Scientist: A tryptophan on a loop marks this site on the polyketide cyclase from Pseudomonas taetrolens. The target sequence is MSTEQTASAETHDLIISRVLNASRAALWQAWSEPERLREWWCPKPWTTEVLAFDLQPGGAFHTLMSGPDGQTSDNPGSFLHVIPQSCLVVTSMLTAGWRPATPWLGFTAIITMTDEGTGCRYDVKVMHPDDATRERHEKMGFFEGWNCVIDQLEAFASKPR

Our starting minibinder is SELEEALRRAAALFPDNPAARERVEEALKSKDPRKRERAEELVRVFAEAIERGEDPSRSDRNFFFLSFLAALESQQ

A model of the two together, with the target as the first chain:
């Protein structure tokens, strides 16, 4: 399976490109249905509750994370672009209705899905407002954390339903 | 020592959450040297931010730190 990981100080991006053993339709379904998204969205044993999910540009993408030791995290955000089974753009920097936000970690993620063989090429480009934010995200474990979540997505989406 | 300094900095990351502190301490004592090094880097980055005035009580900060630590610990 082809895997590529890239960091760029000039554009403030962190990039993962992987071929997943799941169909494009199954991956889209795992993203587009909040009851499915909650099963894979954050590294286990953290869990996700979806508080608001309006899958359209400017619609809410609002999650509540819960940790094994009683921690919680309220993570508001929004969708910026939605092309079914092809492209999804999400951000922590805006909330529903294009309202500016002040997240601890500001990013916009472009996710694309393209058929490749019997699987799907799943590309994630995570863009940051400055290089200091990109560097902090990488040093704290972007590739470990986001690849863990992509592994969970693949496992979830590859199961027969 | 370097471990004692890392443990001291780790305590500052989670002043009111001993279970979270224990998880960080376990990562710092991992038998896998690559996981130890990554845990040390995590602690250093977040401790330096607190030393510059970042609020250690922000829940979204704590989520990213602890969930990425969990992802690190799940690697072989």
């Amino acid at each position: 399976m082809s895997t590529e990981q890239t960091a760029s100080a000039e554009t403030h991006d962190l990039i993962i490109s992987r071929v997943l053993n799941a169909s494009r339709a199954a991956l889209w379904q795992a993203w587009s249905e909040p009851e499915r998204l909650r099963e894979w969205w954050c590294p286990k044993p953290w869990t996700t509750e979806v508080l608001a999910f309006d899958l359209q540009p400017g619609g809410a993408f609002h999650t509540l994370m819960s940790g094994p030791d009683g921690q919680t995290s309220d993570n508001p955000g929004s969708f910026l672009h939605v092309i079914p089974q092809s492209c999804l753009v999400v951000t922590s920097m805006l909330t529903a209705g294009w309202r500016p936000a002040t997240p601890w970690l500001g990013f916009t993620a472009i996710i694309t899905m393209t058929d490749e063989g019997t699987g799907c090429r799943y590309d994630v480009k995570v863009m940051h407002p400055d290089d200091a934010t990109r560097e902090r995200h990488e040093k704290m474990g972007f590739f470990e954390g986001w690849n863990c979540v992509i592994d969970q997505l693949e496992a979830f989406a590859s199961k027969p339903r | 020592s370097e471990l004692e300094e890392a443990l001291r900095r780790a305590a500052a990351l989670f002043p009111d959450n001993p279970a979270a502190r224990e998880r960080v301490e376990e990562a710092l004592k991992s038998k896998d040297p690559r996981k130890r090094e990554r845990a040390e880097e995590l602690v250093r980055v977040f401790a330096e931010a607190i030393e510059r005035g970042e609020d250690p009580s922000r829940s979204d900060r704590n989520f990213f730190f602890l969930s990425f630590l969990a992802a690190l610990e799940s690697q072989q």

How does it sit?

Colleague: Its third and fourth helices make most of the contacts, including those with that tryptophan, target Trp104, and with target Met140 and Trp46. The structures are models, so every effect on binding is computed rather than measured.

Scientist: What happens with tyrosine in place of the binder's Val45, Phe63 and Leu66?

Colleague: That design comes out far behind in the prediction, with no reliable placement. Phe63 originally nestles among target Cys42, Trp46, Met65 and Ser73. Added bulk may crowd the interface, but any of the substitutions could be responsible.

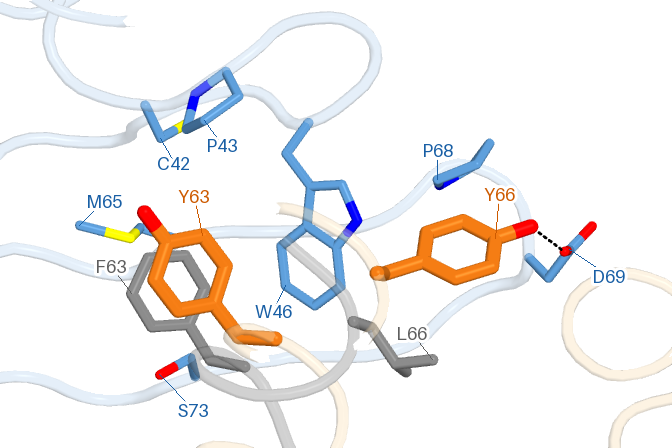
Tyrosine in place of Phe63 and Leu66 near target Trp46 and Met65, with old side chains gray, new ones orange and target residues blue. Only one of the repeated predictions is pictured each time, with dashes for its possible hydrogen bonds; the text goes by what most predictions agree on, which may be fewer bonds.

Scientist: And methionine in place of Phe46, aspartate in place of Glu54 and tyrosine in place of Phe63?

Colleague: A much weaker binder is expected, and its position is uncertain. Phe46 and Glu54 both touch target Trp104 in the reference, so losing an aromatic ring and shortening an acid might loosen that patch.

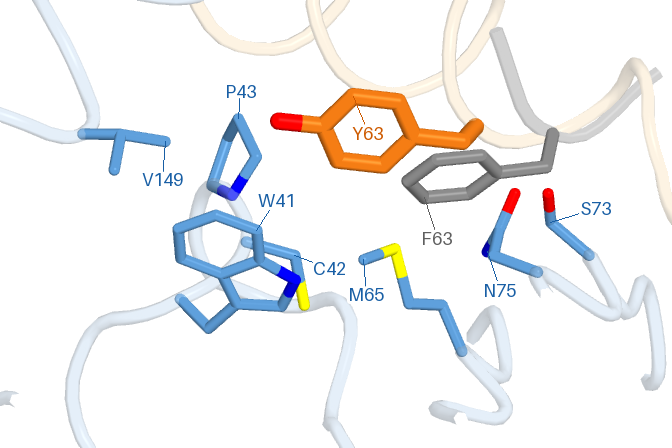
Tyrosine in place of Phe63, near target Cys42, Met65 and Ser73.

Scientist: What about glutamate in place of Asp60 and asparagine in place of Phe68?

Colleague: The pair is predicted to be beneficial and becomes the reference. The longer Glu60 keeps a hydrogen bond to target Trp104's backbone and also reaches Leu105's. Asn68 gives up the ring's broad contact, including target Phe142 and Trp146, but bonds to Met140's backbone. Satisfying backbone groups may explain the gain.

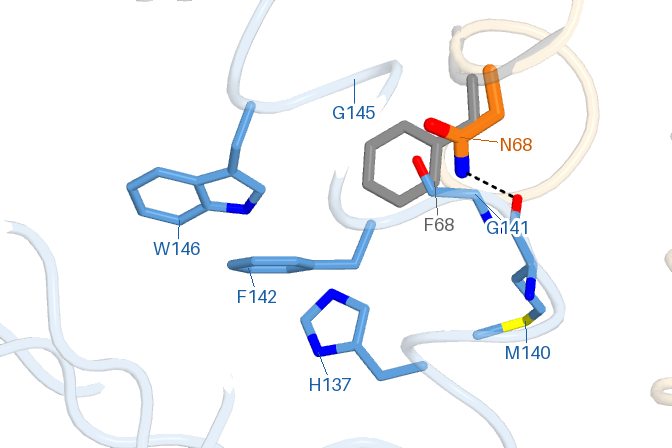
Asparagine in place of Phe68, near target Met140, Gly141 and Phe142.

Scientist: Next, isoleucine in place of Glu25 and Val45, with tyrosine in place of Phe64?

Colleague: This falls far behind in the prediction. Position 25 makes no lasting contact either way, Ile45 trades target Met140 for Lys139, and Tyr64 adds target Trp104. Those shifts don't explain so large a drop.

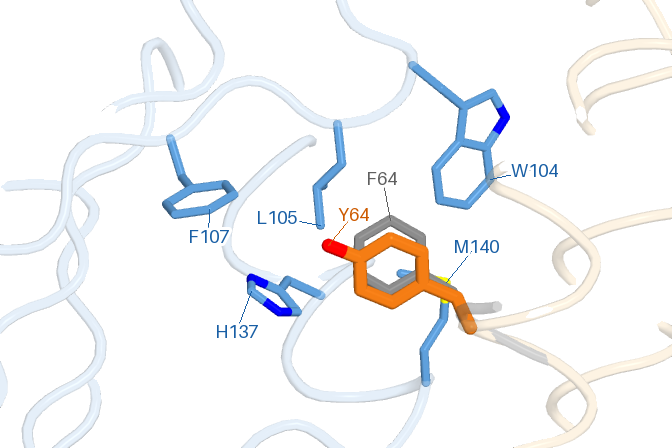
Tyrosine in place of Phe64, near target Trp104, Leu105 and Met140.

Scientist: Suppose we put leucine in place of Arg38, Phe46 and Gln75?

Colleague: The predicted effect is strongly deleterious. Leu38 cannot make arginine's salt bridge to target Glu144 or its hydrogen bond to Lys139's backbone. Leu46 loses target Trp104 and Met140, and Leu75 loses a bond to Glu144's backbone. Binder Arg34 picks up Glu144, apparently without compensating.

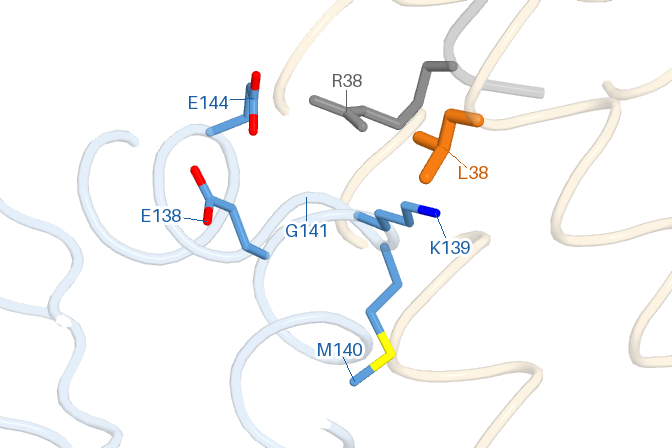
Leucine in place of Arg38, near target Lys139 and Glu144.

Scientist: How about aspartate in place of Ser59, glutamine in place of Asn62 and glycine in place of Phe63?

Colleague: Expect a weaker binder. Hydrogen bonds from positions 59 and 62 to the target strand at Thr72, Ser73 and Asp74 disappear. Glycine, lacking a side chain, only grazes the surface Phe63 covers. Both losses plausibly matter.

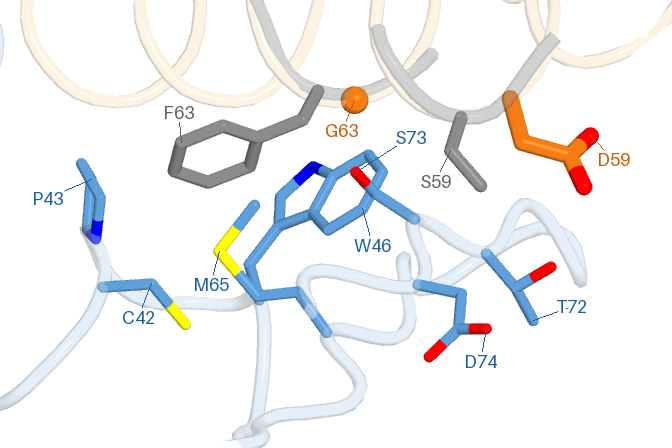
Glycine in place of Phe63 and aspartate in place of Ser59, near target Met65 and Ser73.

Scientist: Alanine in place of Pro56, tryptophan in place of Glu60 and leucine in place of Phe64?

Colleague: That lands far behind in the prediction, without a dependable arrangement. All three original residues meet target Trp104 or Leu105, and tryptophan cannot accept backbone hydrogen bonds as glutamate does.

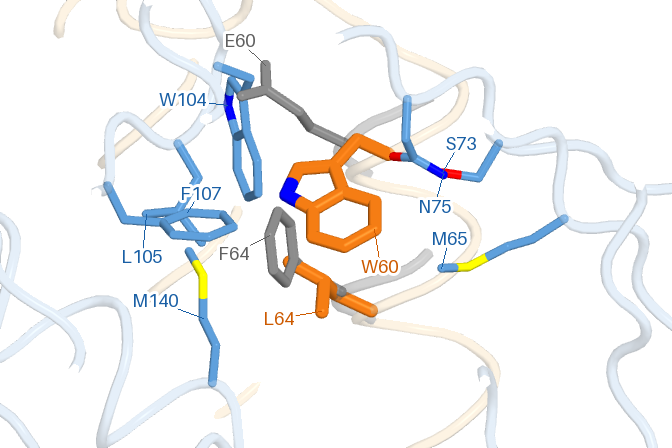
Tryptophan in place of Glu60 and leucine in place of Phe64, near target Trp104 and Leu105.

Scientist: Then tyrosine in place of Glu60, glutamine in place of Phe64 and isoleucine in place of Leu66?

Colleague: Binding is expected to be much weaker, and no clear placement emerges. Possibly the loop misses the carboxylate, or polar glutamine poorly suits the greasy target Leu105 and Met140.

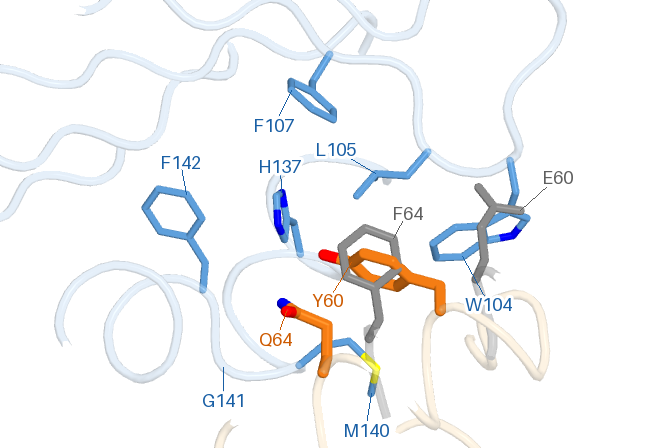
Tyrosine in place of Glu60 and glutamine in place of Phe64, near target Leu105 and Met140.

Scientist: What of histidine in place of Phe63, tyrosine in place of Phe64 and phenylalanine in place of Leu66?

Colleague: It comes out ahead in the prediction and is our new reference. The smaller His63 retains only target Met65, Tyr64 adds target His137, and Phe66 keeps target Trp46 and Gln71, where a ring may fit better. Tyr64 also appears in an earlier losing design, so context seems important.

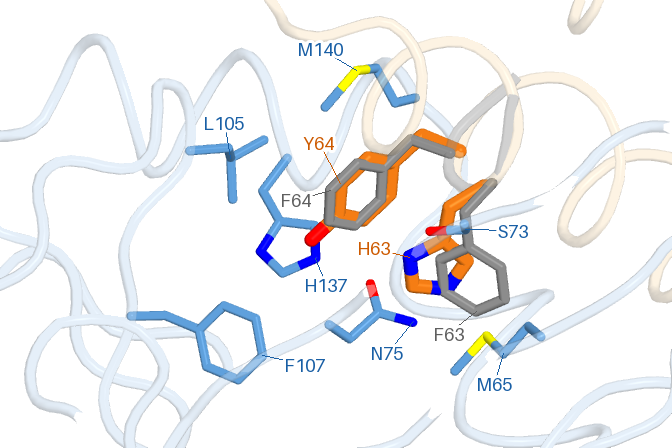
Histidine in place of Phe63 and tyrosine in place of Phe64, near target Met65 and His137.

Scientist: Now glutamine in place of Glu54 and histidine in place of Leu72?

Colleague: Together they are predicted to be highly deleterious, leaving the complex unresolved. Glu54 hydrogen-bonds to target Trp104 and pairs with Arg136, a salt bridge neutral glutamine cannot form. Leu72's contact with target Glu144 may also suffer.

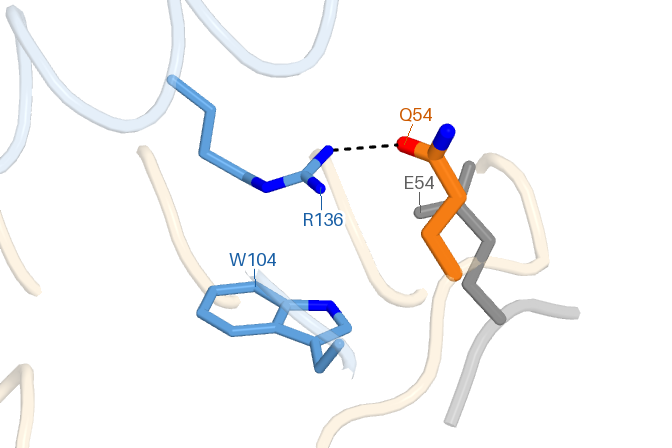
Glutamine in place of Glu54, near target Trp104 and Arg136.

Scientist: Isoleucine in place of Leu42, aspartate in place of Glu60 and valine in place of Ala70?

Colleague: A far weaker binder is expected, with no trustworthy orientation. Aspartate may fall short of target Leu105, as in the starting design. Isoleucine and valine also branch near the backbone, which helices tend to disfavor.

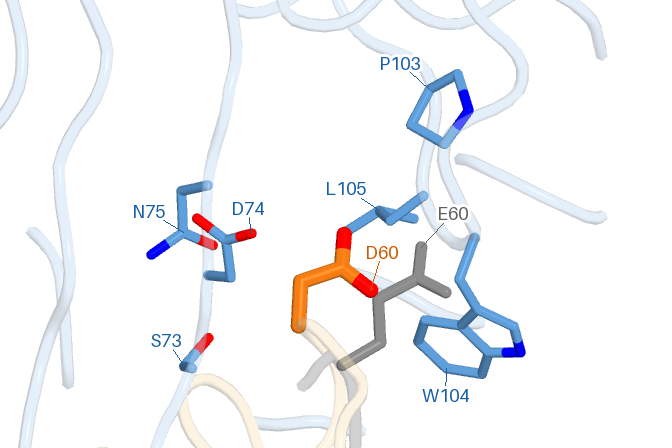
Aspartate in place of Glu60, near target Trp104 and Leu105.

Scientist: And glycine in place of Asp55 and Ser67, with glutamine in place of Tyr64?

Colleague: The prediction puts it far behind and cannot settle its position. The ring against target Leu105, His137 and Met140 is gone, and glycine may loosen the helix facing target Pro43 and Trp46.

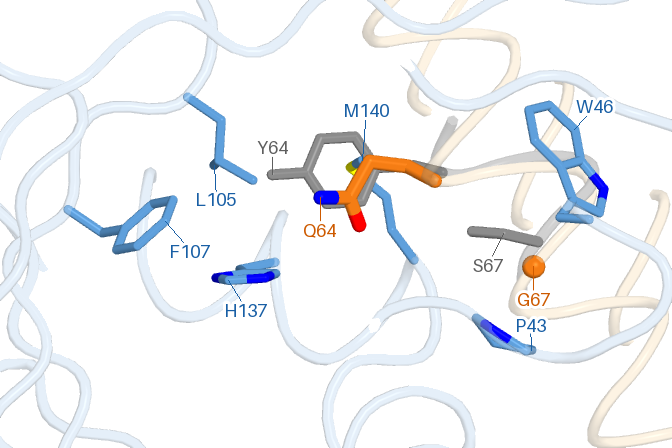
Glutamine in place of Tyr64 and glycine in place of Ser67, near target Leu105 and Trp46.

Scientist: How do lysine in place of Arg23, phenylalanine in place of His63 and isoleucine in place of Ser67 fare?

Colleague: They are predicted to be severely deleterious, with no convincing fit. Lysine could preserve the salt bridge to target Asp69, but two larger side chains near target Trp46 might crowd each other.

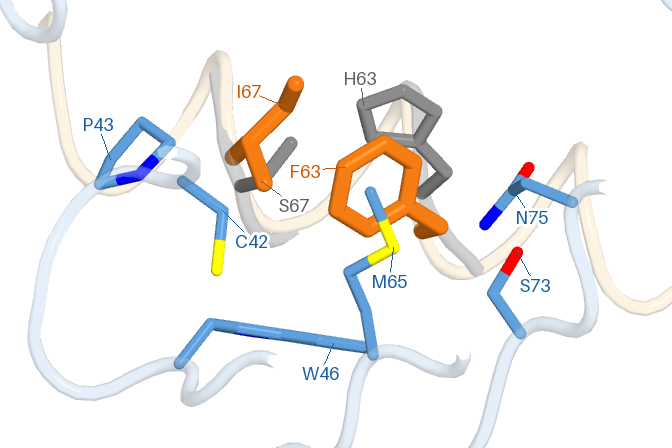
Phenylalanine in place of His63 and isoleucine in place of Ser67, near target Trp46 and Met65.

Scientist: Consider serine in place of Pro56, tryptophan in place of Ala70 and asparagine in place of Gln75.

Colleague: That is expected to bind much more weakly. Ser56 still touches target Trp104, and Asn75 makes only glancing contact. Trp70 gains target Pro45, Trp46 and Pro68, but Glu54 loses its hydrogen bond to target Trp104. The bulk may shift the binder.

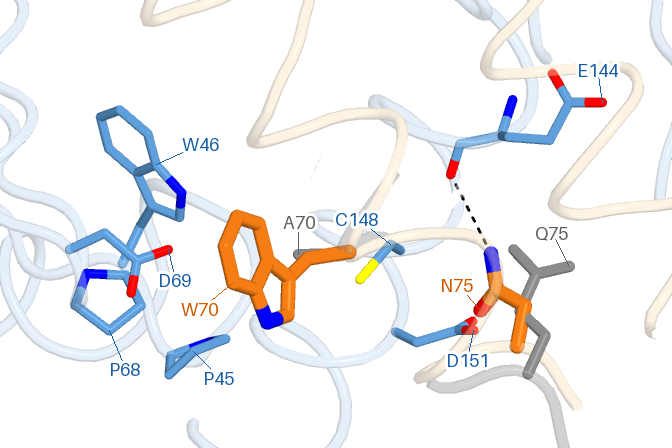
Tryptophan in place of Ala70 and asparagine in place of Gln75, near target Trp46 and Glu144.

Scientist: What about isoleucine in place of both Arg61 and Ser67?

Colleague: It trails far behind in the prediction, and its placement is doubtful. Arg61 has no lasting target contact, while Ser67 meets target Pro43 and Trp46. The contacts leave the cause unclear.

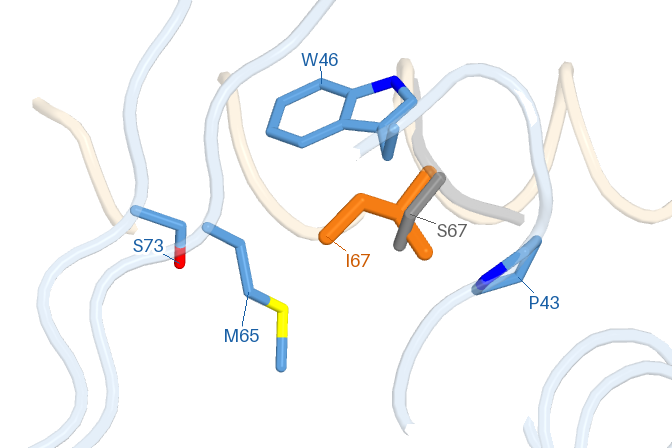
Isoleucine in place of Ser67, near target Pro43 and Trp46.

Scientist: Leucine in place of Arg38 and isoleucine in place of Arg61?

Colleague: A large deleterious effect is predicted. Leu38 again forfeits the bonds to target Lys139 and Glu144. Ile61 gains target Trp104, but binder Leu42 and Val45 slip off target Met140, suggesting the third helix has lost an anchor.

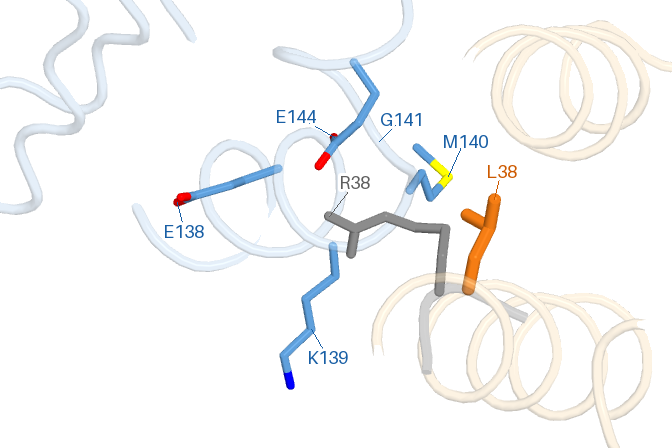
Leucine in place of Arg38, near target Met140 and Glu144.

Scientist: And isoleucine in place of Val45 and Ser67, with lysine in place of Asp55?

Colleague: This is expected to be a stronger binder and becomes the reference. Ile45 keeps target Arg136, Lys139 and Met140, and Ile67 keeps target Pro43 and Trp46, perhaps filling space better. Lys55 only brushes target Trp104. His63 gains a hydrogen bond to target Ser73, as Ser59 loses one, and Asn68 gains one to target Gly141's backbone. Both isoleucines also occur in losing designs, so credit belongs to the combination.

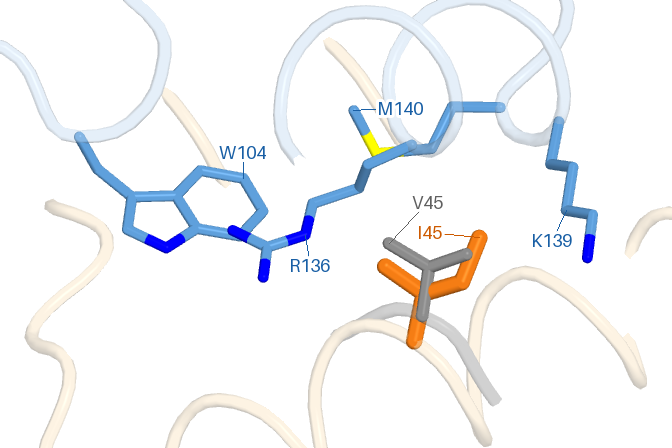
Isoleucine in place of Val45, near target Arg136, Lys139 and Met140.

Scientist: Which design is best overall?

Colleague: That last one, far ahead of the start in the prediction, with a confidently modeled interface. It carries Ile45, Lys55, Glu60, His63, Tyr64, Phe66, Ile67 and Asn68: SELEEALRRAAALFPDNPAARERVEEALKSKDPRKRERAEELVRIFAEAIERGEKPSRSERNHYFFINLAALESQQ

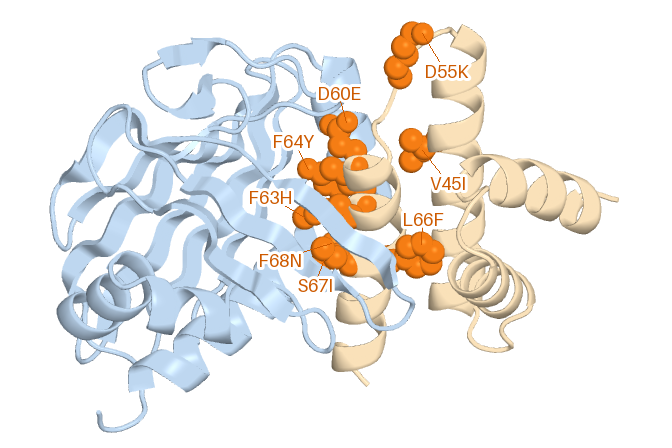
The final complex, with the target pale blue, the binder pale orange and side chains differing from the start as orange spheres.

Scientist: So what does this target want?

Colleague: The predictions favor hydrophobic cover with well-placed polar anchors. Binder Leu42, Ile45, Phe46 and an aromatic at 64 surround target Met140, while Phe66 and Ile67 cover target Trp46. Glutamates at 54 and 60 hold the target's Trp104 loop, and Arg38 engages target Lys139 and Glu144. Ser59, Asn62 and His63 bond to the target strand around Ser73, and Asn68 to the backbone at Met140 and Gly141.

The predictions disfavor designs that remove those charges, lose the ring at 46 or 64, or put aromatics at 60 or 70, or tyrosine or glycine at 63. Since the substitutions all come in groups, each preference remains an inference.